Biochemist: The target is a SAM-dependent methyltransferase, with this sequence: MRRDRVNARLRAVAAAIPEDAGSVADVGAGDGQLARHLSASGRRVVASERLPGPFQRLRESSPSLDCRLGDGLSVLRPAEVECVVMAGMGGCTIAGVLRASLAASPGLVSALRCLVLQPQQSAGELVEWLRAAGFRYLASAEASDRGRSYTVLVVQPPA

The starting design is a 91-residue minibinder: MSKYDKILEFFAKYSQEEIYQLKNELLDSFLDELKEYFKEKNALSPDSESGGKLTNKDLIFIDEIHNYFSNLFDDFIDDAYEELKERKKKQ

Backbone model:
Amino acid sequence: MRRDRVNARLRAVAAAIPEDAGSVADVGAGDGQLARHLSASGRRVVASERLPGPFQRLRESSPSLDCRLGDGLSVLRPAEVECVVMAGMGGCTIAGVLRASLAASPGLVSALRCLVLQPQQSAGELVEWLRAAGFRYLASAEASDRGRSYTVLVVQPPA
Amino acid sequence: MSKYDKILEFFAKYSQEEIYQLKNELLDSFLDELKEYFKEKNALSPDSESGGKLTNKDLIFIDEIHNYFSNLFDDFIDDAYEELKERKKKQ
């Protein structure tokens, strides 16, 4: 297995999670770099992917993690984790996942302590959607990678 | 000389950061054109519910395209500069 180092972008995402959050879901975990990093810090981590190919790569790279195959937040039960992370996907995609979850299982979203969101692009569209949907802003951070600046957003679900 | 070798020769004239910046600018321009295409398509719709605007489905699709190509090009750039580094060691 290659080294479990995370880049500056993913380090900023990890730093945005409350230090005392003992459970986290990394939704759209990719190769599991962030999820493994979070697990190594002592948290209980759920890592998910929505397509079988990426899911198999996640399982192969992260055999000790709780890896789940499923669309968006559907892999979780309400209150199963304190925080959800969605990093490395587009801002409109993140908004789409949250919109679908609010429509299908609003208790799942409302039970979350916070969400840490890092859009690869379309951050403005995500911020506008979050505001209109009633998410409450807590914090933001910035990180750079490969010539782009990325925003990390920490939000709470609507009351 | 392969087409790949010609690309490496071009990259060698610039820093890796400069090539990332060029890729970012070109990809952004391409995606702006793609957005205009969807707006024009939506404006021609018999239903006209979108009114020539990008739908949520369009925005998600464009996000997916953007993310896919950005990652693909970044991986290509990274591999190319590793190859340039390796060739320099063997000289």

Where do they meet?

Structural biologist: All structures and outcomes here are computed, with no experiment behind them. The binder's second helix lies against the target loop carrying Arg146, Gly147 and Arg148. Its third helix reaches that loop too, along with target Arg50, Gln120 to Ser122, and Gly88 to Thr93, where a loop enters a helix.

Biochemist: Does D63Q with D78W disrupt association with the target?

Structural biologist: Yes, predicted association suffers, so the starting design stays the running best. Binder Asp63 hydrogen-bonds to the backbone of target Cys92 and Thr93, and Gln63 loses those bonds. Binder Trp78 trades a salt bridge with target Arg146 for packing against Arg2 and Arg5. Either loss could matter.

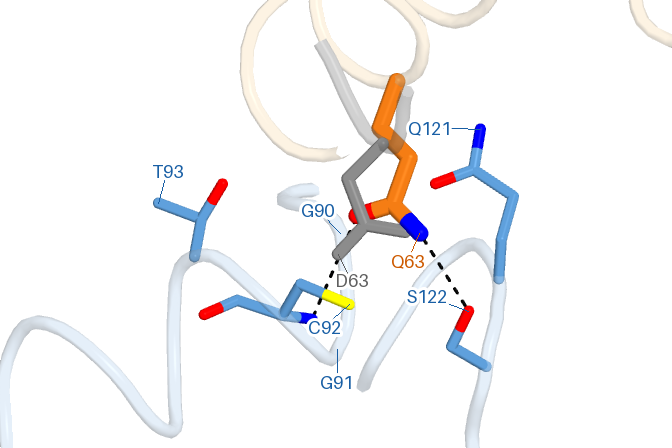
D63Q beside target Cys92, Thr93 and Ser122, with the old side chain gray, the new one orange and target residues blue. In every panel, a dashed line is a polar contact in that particular model; some don't hold up in repeat predictions, and the text doesn't count them.

Biochemist: How does the N56E, N67L variant bind compared with the running best?

Structural biologist: About equally in the predictions, and it isn't kept. Binder Glu56 turns a glancing contact with target Arg99 into a salt bridge. Binder Leu67 still rests against target Gln120 but loses asparagine's hydrogen bond to the Gly88 backbone. Gain and loss may cancel.

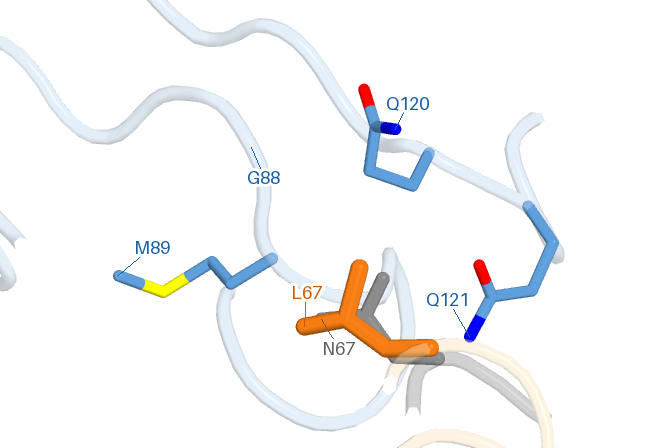
N67L with target Gly88 and Gln120.

Biochemist: Do E17R and Y20K weaken or strengthen binding?

Structural biologist: They weaken predicted binding and are dropped. Both new side chains touch target Gly147, and binder Lys20 adds a backbone bond to target Arg146, where tyrosine only packs. However, binder Asn24 loses its bonds to that loop's backbone, which the new contacts may not repay.

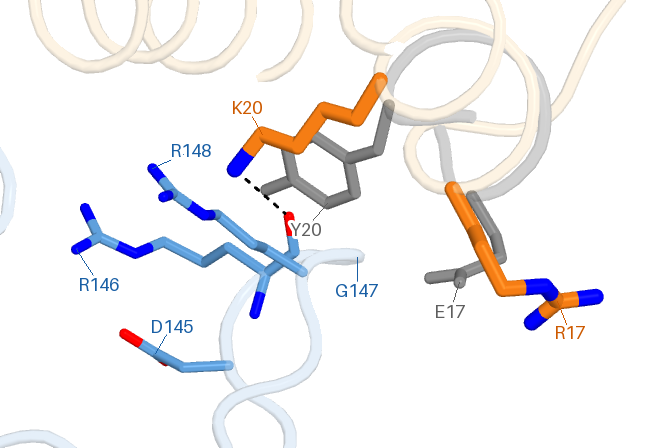
Y20K and E17R near target Arg146 and Gly147, with the old binder laid onto the new pose.

Biochemist: Do D63Y and D74Y disrupt association?

Structural biologist: Yes, severely in the prediction, so neither stays. No reliable pose emerges to show new contacts. Tyrosine may be too bulky where binder Asp63 meets the target backbone, but binder Asp74, which lies against target Arg146, changes too.

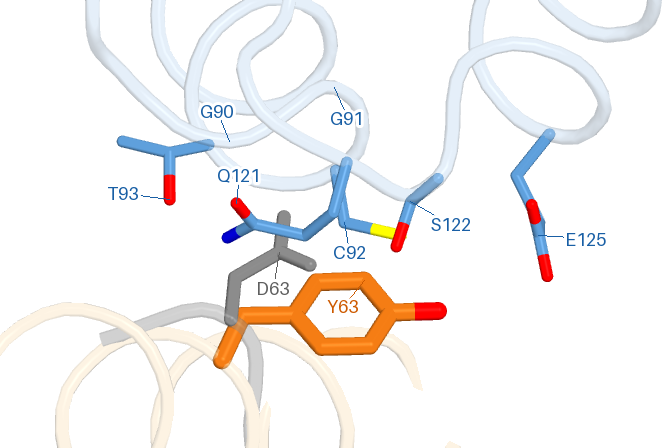
D63Y laid onto the earlier design's pose, near target Gly90, Cys92 and Thr93.

Biochemist: Describe how the H66F, S70L variant binds.

Structural biologist: It is predicted to bind more tightly and becomes the running best. Binder Phe66 keeps histidine's contact with target Gln121 and adds Arg148. Binder Leu70 also meets that arginine, whereas serine has no steady partner. Nonpolar side chains plausibly suit arginine's hydrocarbon stem and flat face, though neither substitution can take sole credit.

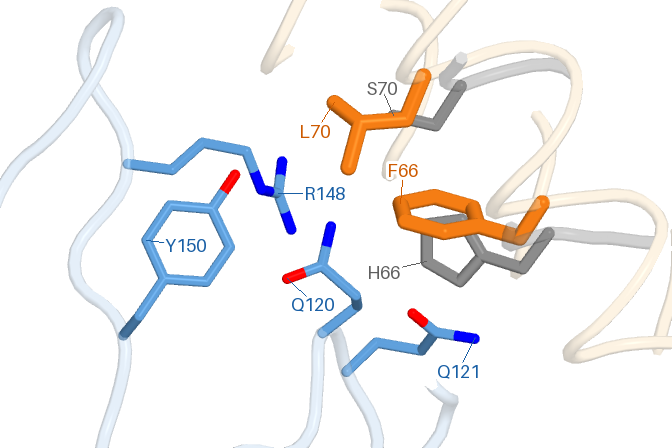
H66F and S70L with target Gln121 and Arg148.

Biochemist: Do Y20F and D79Q weaken or strengthen binding?

Structural biologist: Neither; computed binding is steady, and the running best stands. Binder Phe20 leans on target Arg146 as tyrosine does, suggesting the hydroxyl is dispensable. Binder position 79 has no lasting contact before or after.

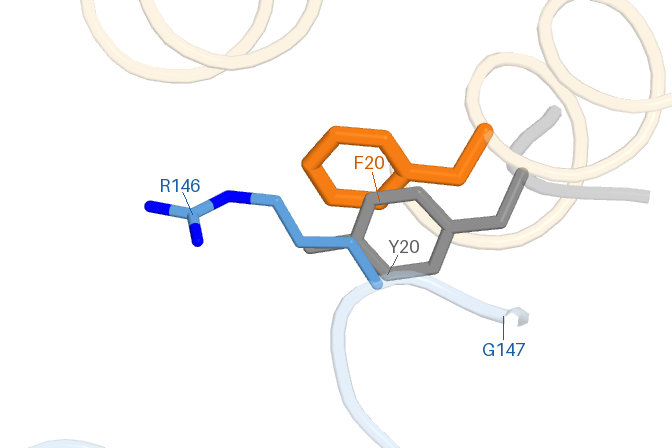
Y20F beside target Arg146 and Gly147.

Biochemist: Does K23R with D63Q disrupt association?

Structural biologist: Yes, predicted association is far poorer, and both are discarded. In the running best, binder Lys23 bonds to the backbone of target Arg146, and binder Asp63 to that of target Cys92 and Thr93. The variant can't be placed with confidence, but a second setback involving Gln63 suggests the charge matters.

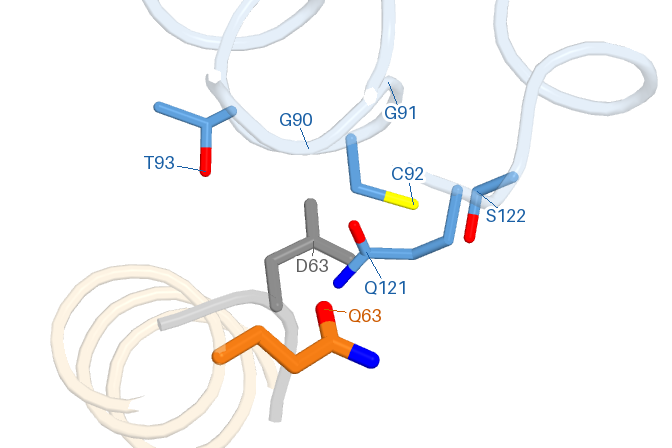
D63Q with target Cys92, Thr93 and Gln121.

Biochemist: How does the N24R, D75N variant compare?

Structural biologist: It is expected to bind more weakly and is set aside. Binder Asn24 hydrogen-bonds to target Arg148 and the backbone of Arg146 and Gly147; arginine merely packs against Arg148. Binder Asp28 and Phe66 also lose their contacts there, while binder Asn75 only grazes target Arg146. A long, positive side chain probably fits this arginine-rich loop poorly.

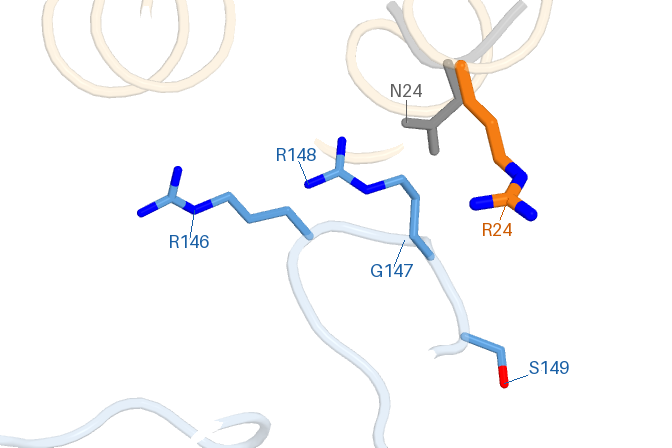
N24R beside target Arg146, Gly147 and Arg148.

Biochemist: Do S15T and D63E weaken or strengthen binding?

Structural biologist: They strengthen predicted binding, and both join the running best. Binder Glu63 retains the backbone bonds to target Cys92 and Thr93, adds packing against Cys92, and bonds to Ser122 instead of Gln121. A carboxylate suits the exposed amide groups at the start of a helix, and the longer reach may seat it better. Binder position 15 has no steady contact, making D63E the likelier contributor, though it isn't tested alone.

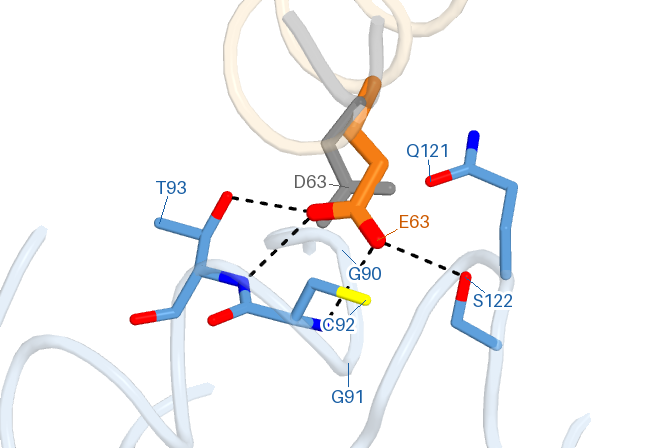
D63E with target Cys92, Thr93 and Ser122.

Biochemist: Do E63Y and D75V disrupt association?

Structural biologist: Yes, the predicted loss is large, and neither is retained. There is no trustworthy pose. Binder Asp75 has no steady contact to lose, so I suspect the replacement of the binder's Glu63 carboxylate with a bulky ring.

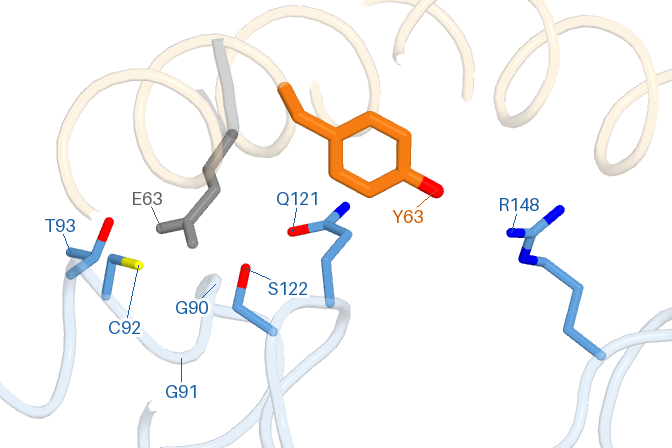
E63Y laid onto the earlier design's pose, near target Cys92, Thr93 and Ser122.

Biochemist: Describe the binding of the Y20D, D74V variant.

Structural biologist: It is modelled as far weaker, so the running best holds. Binder Asp20 still touches target Arg146, but binder Val74 loses that contact, and binder Phe66 and Leu70 come off target Arg148. Removing the ring, the acid at 74, or both may unsettle packing along this loop.

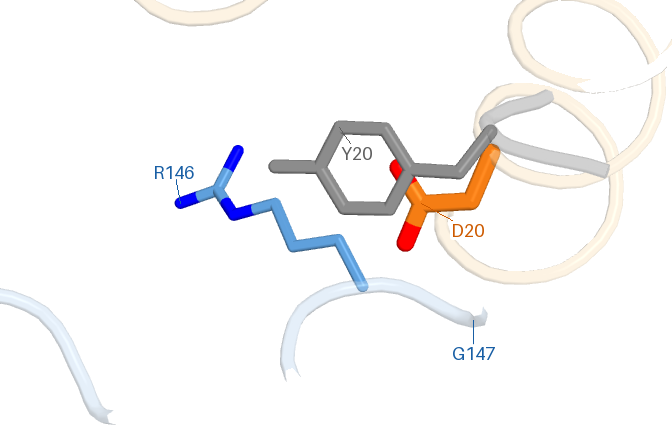
Y20D beside target Arg146 and Gly147.

Biochemist: Do N24E and D74W weaken or strengthen binding?

Structural biologist: They greatly weaken predicted binding and are left behind. Binder Glu24 gains a salt bridge with target Arg148, and binder Trp74 reaches beyond target Arg146 to Arg148 and Tyr150. Yet asparagine's bonds to the loop backbone vanish, and those may be worth more than the added contacts.

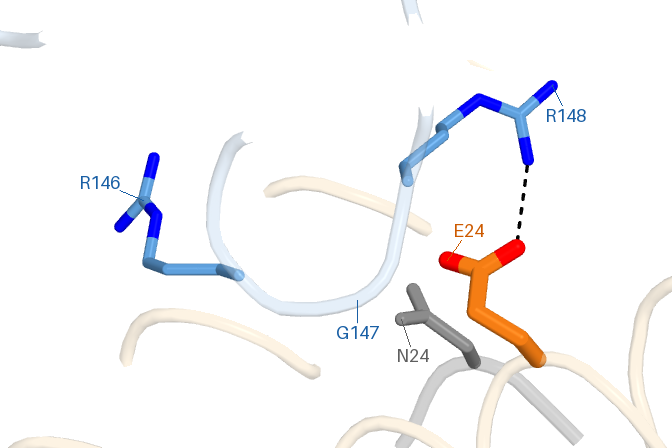
N24E with target Arg146, Gly147 and Arg148.

Biochemist: Do Q21Y and K23Y disrupt association?

Structural biologist: No, predicted association is essentially unaffected, and they aren't adopted. In the running best, binder Gln21 and Lys23 only brush target Gly147 and Arg146, respectively. Neither tyrosine finds a steady partner, so little seems at stake.

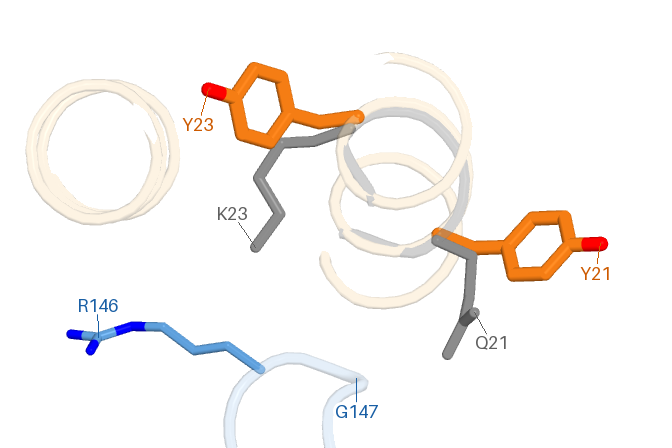
Q21Y and K23Y with target Arg146 and Gly147.

Biochemist: How does the E17L, D79A variant compare?

Structural biologist: It is predicted to bind much like the running best, which stays. Binder position 17 skims target Gly147 either way. Binder Asp79 has a salt bridge with target Arg2 in this background, and alanine removes it at no apparent cost.

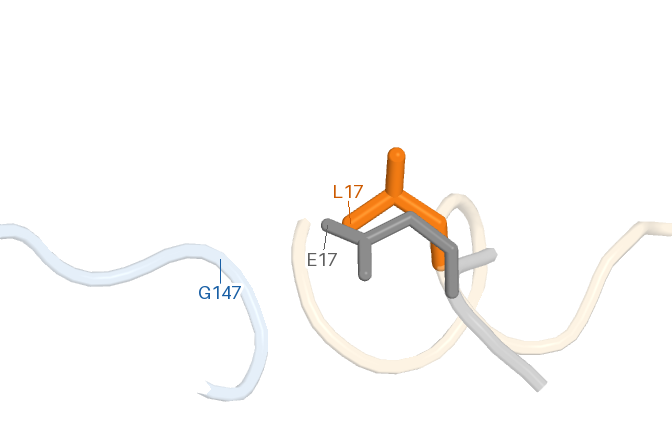
E17L near target Gly147.

Biochemist: Do Y20F and L31S weaken or strengthen binding?

Structural biologist: They strengthen computed binding, giving a new running best. Binder Phe20 keeps the ring against target Arg146, and binder position 31 has no steady contact either way. Target Gln121 now packs against binder Glu63 instead of Phe66, but that also happens in variants with unchanged outcomes. The contacts don't explain this gain.

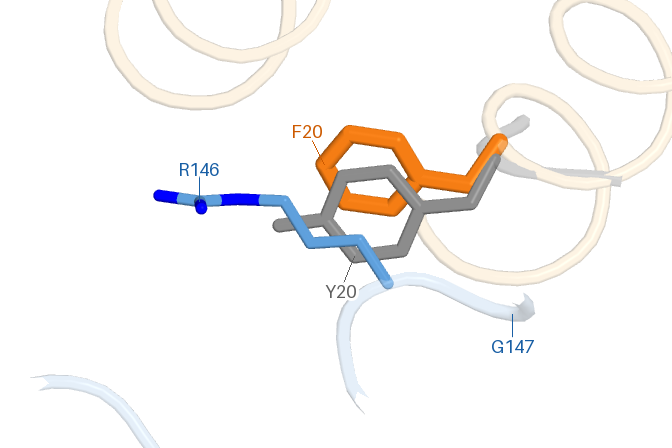
Y20F with target Arg146 and Gly147.

Biochemist: Do F20Y and D58Q disrupt association?

Structural biologist: No, modelled association is about the same, and the running best is unchanged. Either ring at binder position 20 rests on target Arg146, and neither residue at binder position 58 holds a contact. Again the hydroxyl seems unimportant.

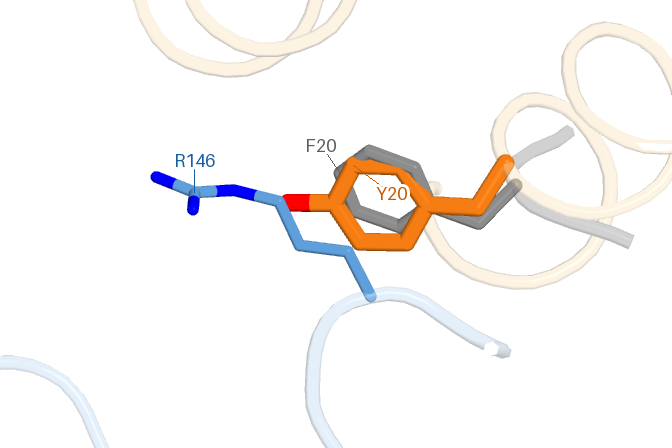
F20Y beside target Arg146.

Biochemist: Which design is best overall?

Structural biologist: The one carrying S15T, Y20F, L31S, D63E, H66F and S70L. It is predicted to bind far better than the start, with a confidently modelled interface: MSKYDKILEFFAKYTQEEIFQLKNELLDSFSDELKEYFKEKNALSPDSESGGKLTNKDLIFIEEIFNYFLNLFDDFIDDAYEELKERKKKQ

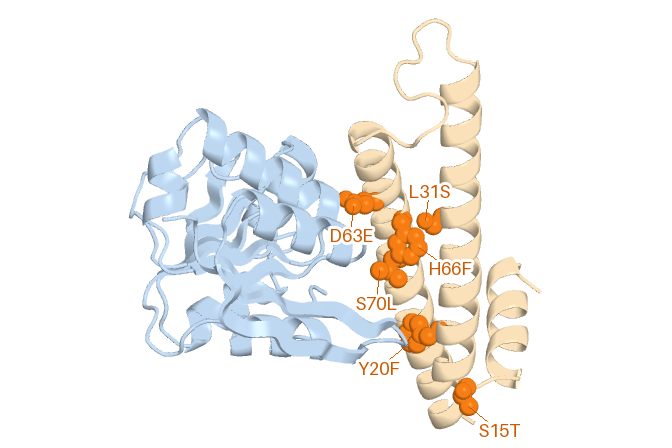
The final complex, with the target pale blue, the binder pale orange and side chains that differ from the start as orange spheres.

Biochemist: What does this target want from a binder?

Structural biologist: The predictions favor an acid at binder position 63, glutamate in the best design, bonding to the backbone of target Gly91 to Thr93. They also favor binder Asn24 holding the backbone of target Arg146 and Gly147. Around these, binder Phe66 and Leu70 supply nonpolar packing against target Arg148, while an aromatic ring at binder position 20 meets target Arg146.

The best design also keeps salt bridges from binder Asp28, Glu64 and Asp78 to target arginines, and packs binder Leu59 and Ile60 against target Cys92, though their individual value is untested.

The predictions argue against glutamine or tyrosine at binder position 63, long charged residues at 24, charged residues at 20, and aromatic residues or valine at 74, with the caution that each comes from paired substitutions. Above all, they disfavor trading the backbone hydrogen bonds made by positions 24 and 63 for extra contacts elsewhere.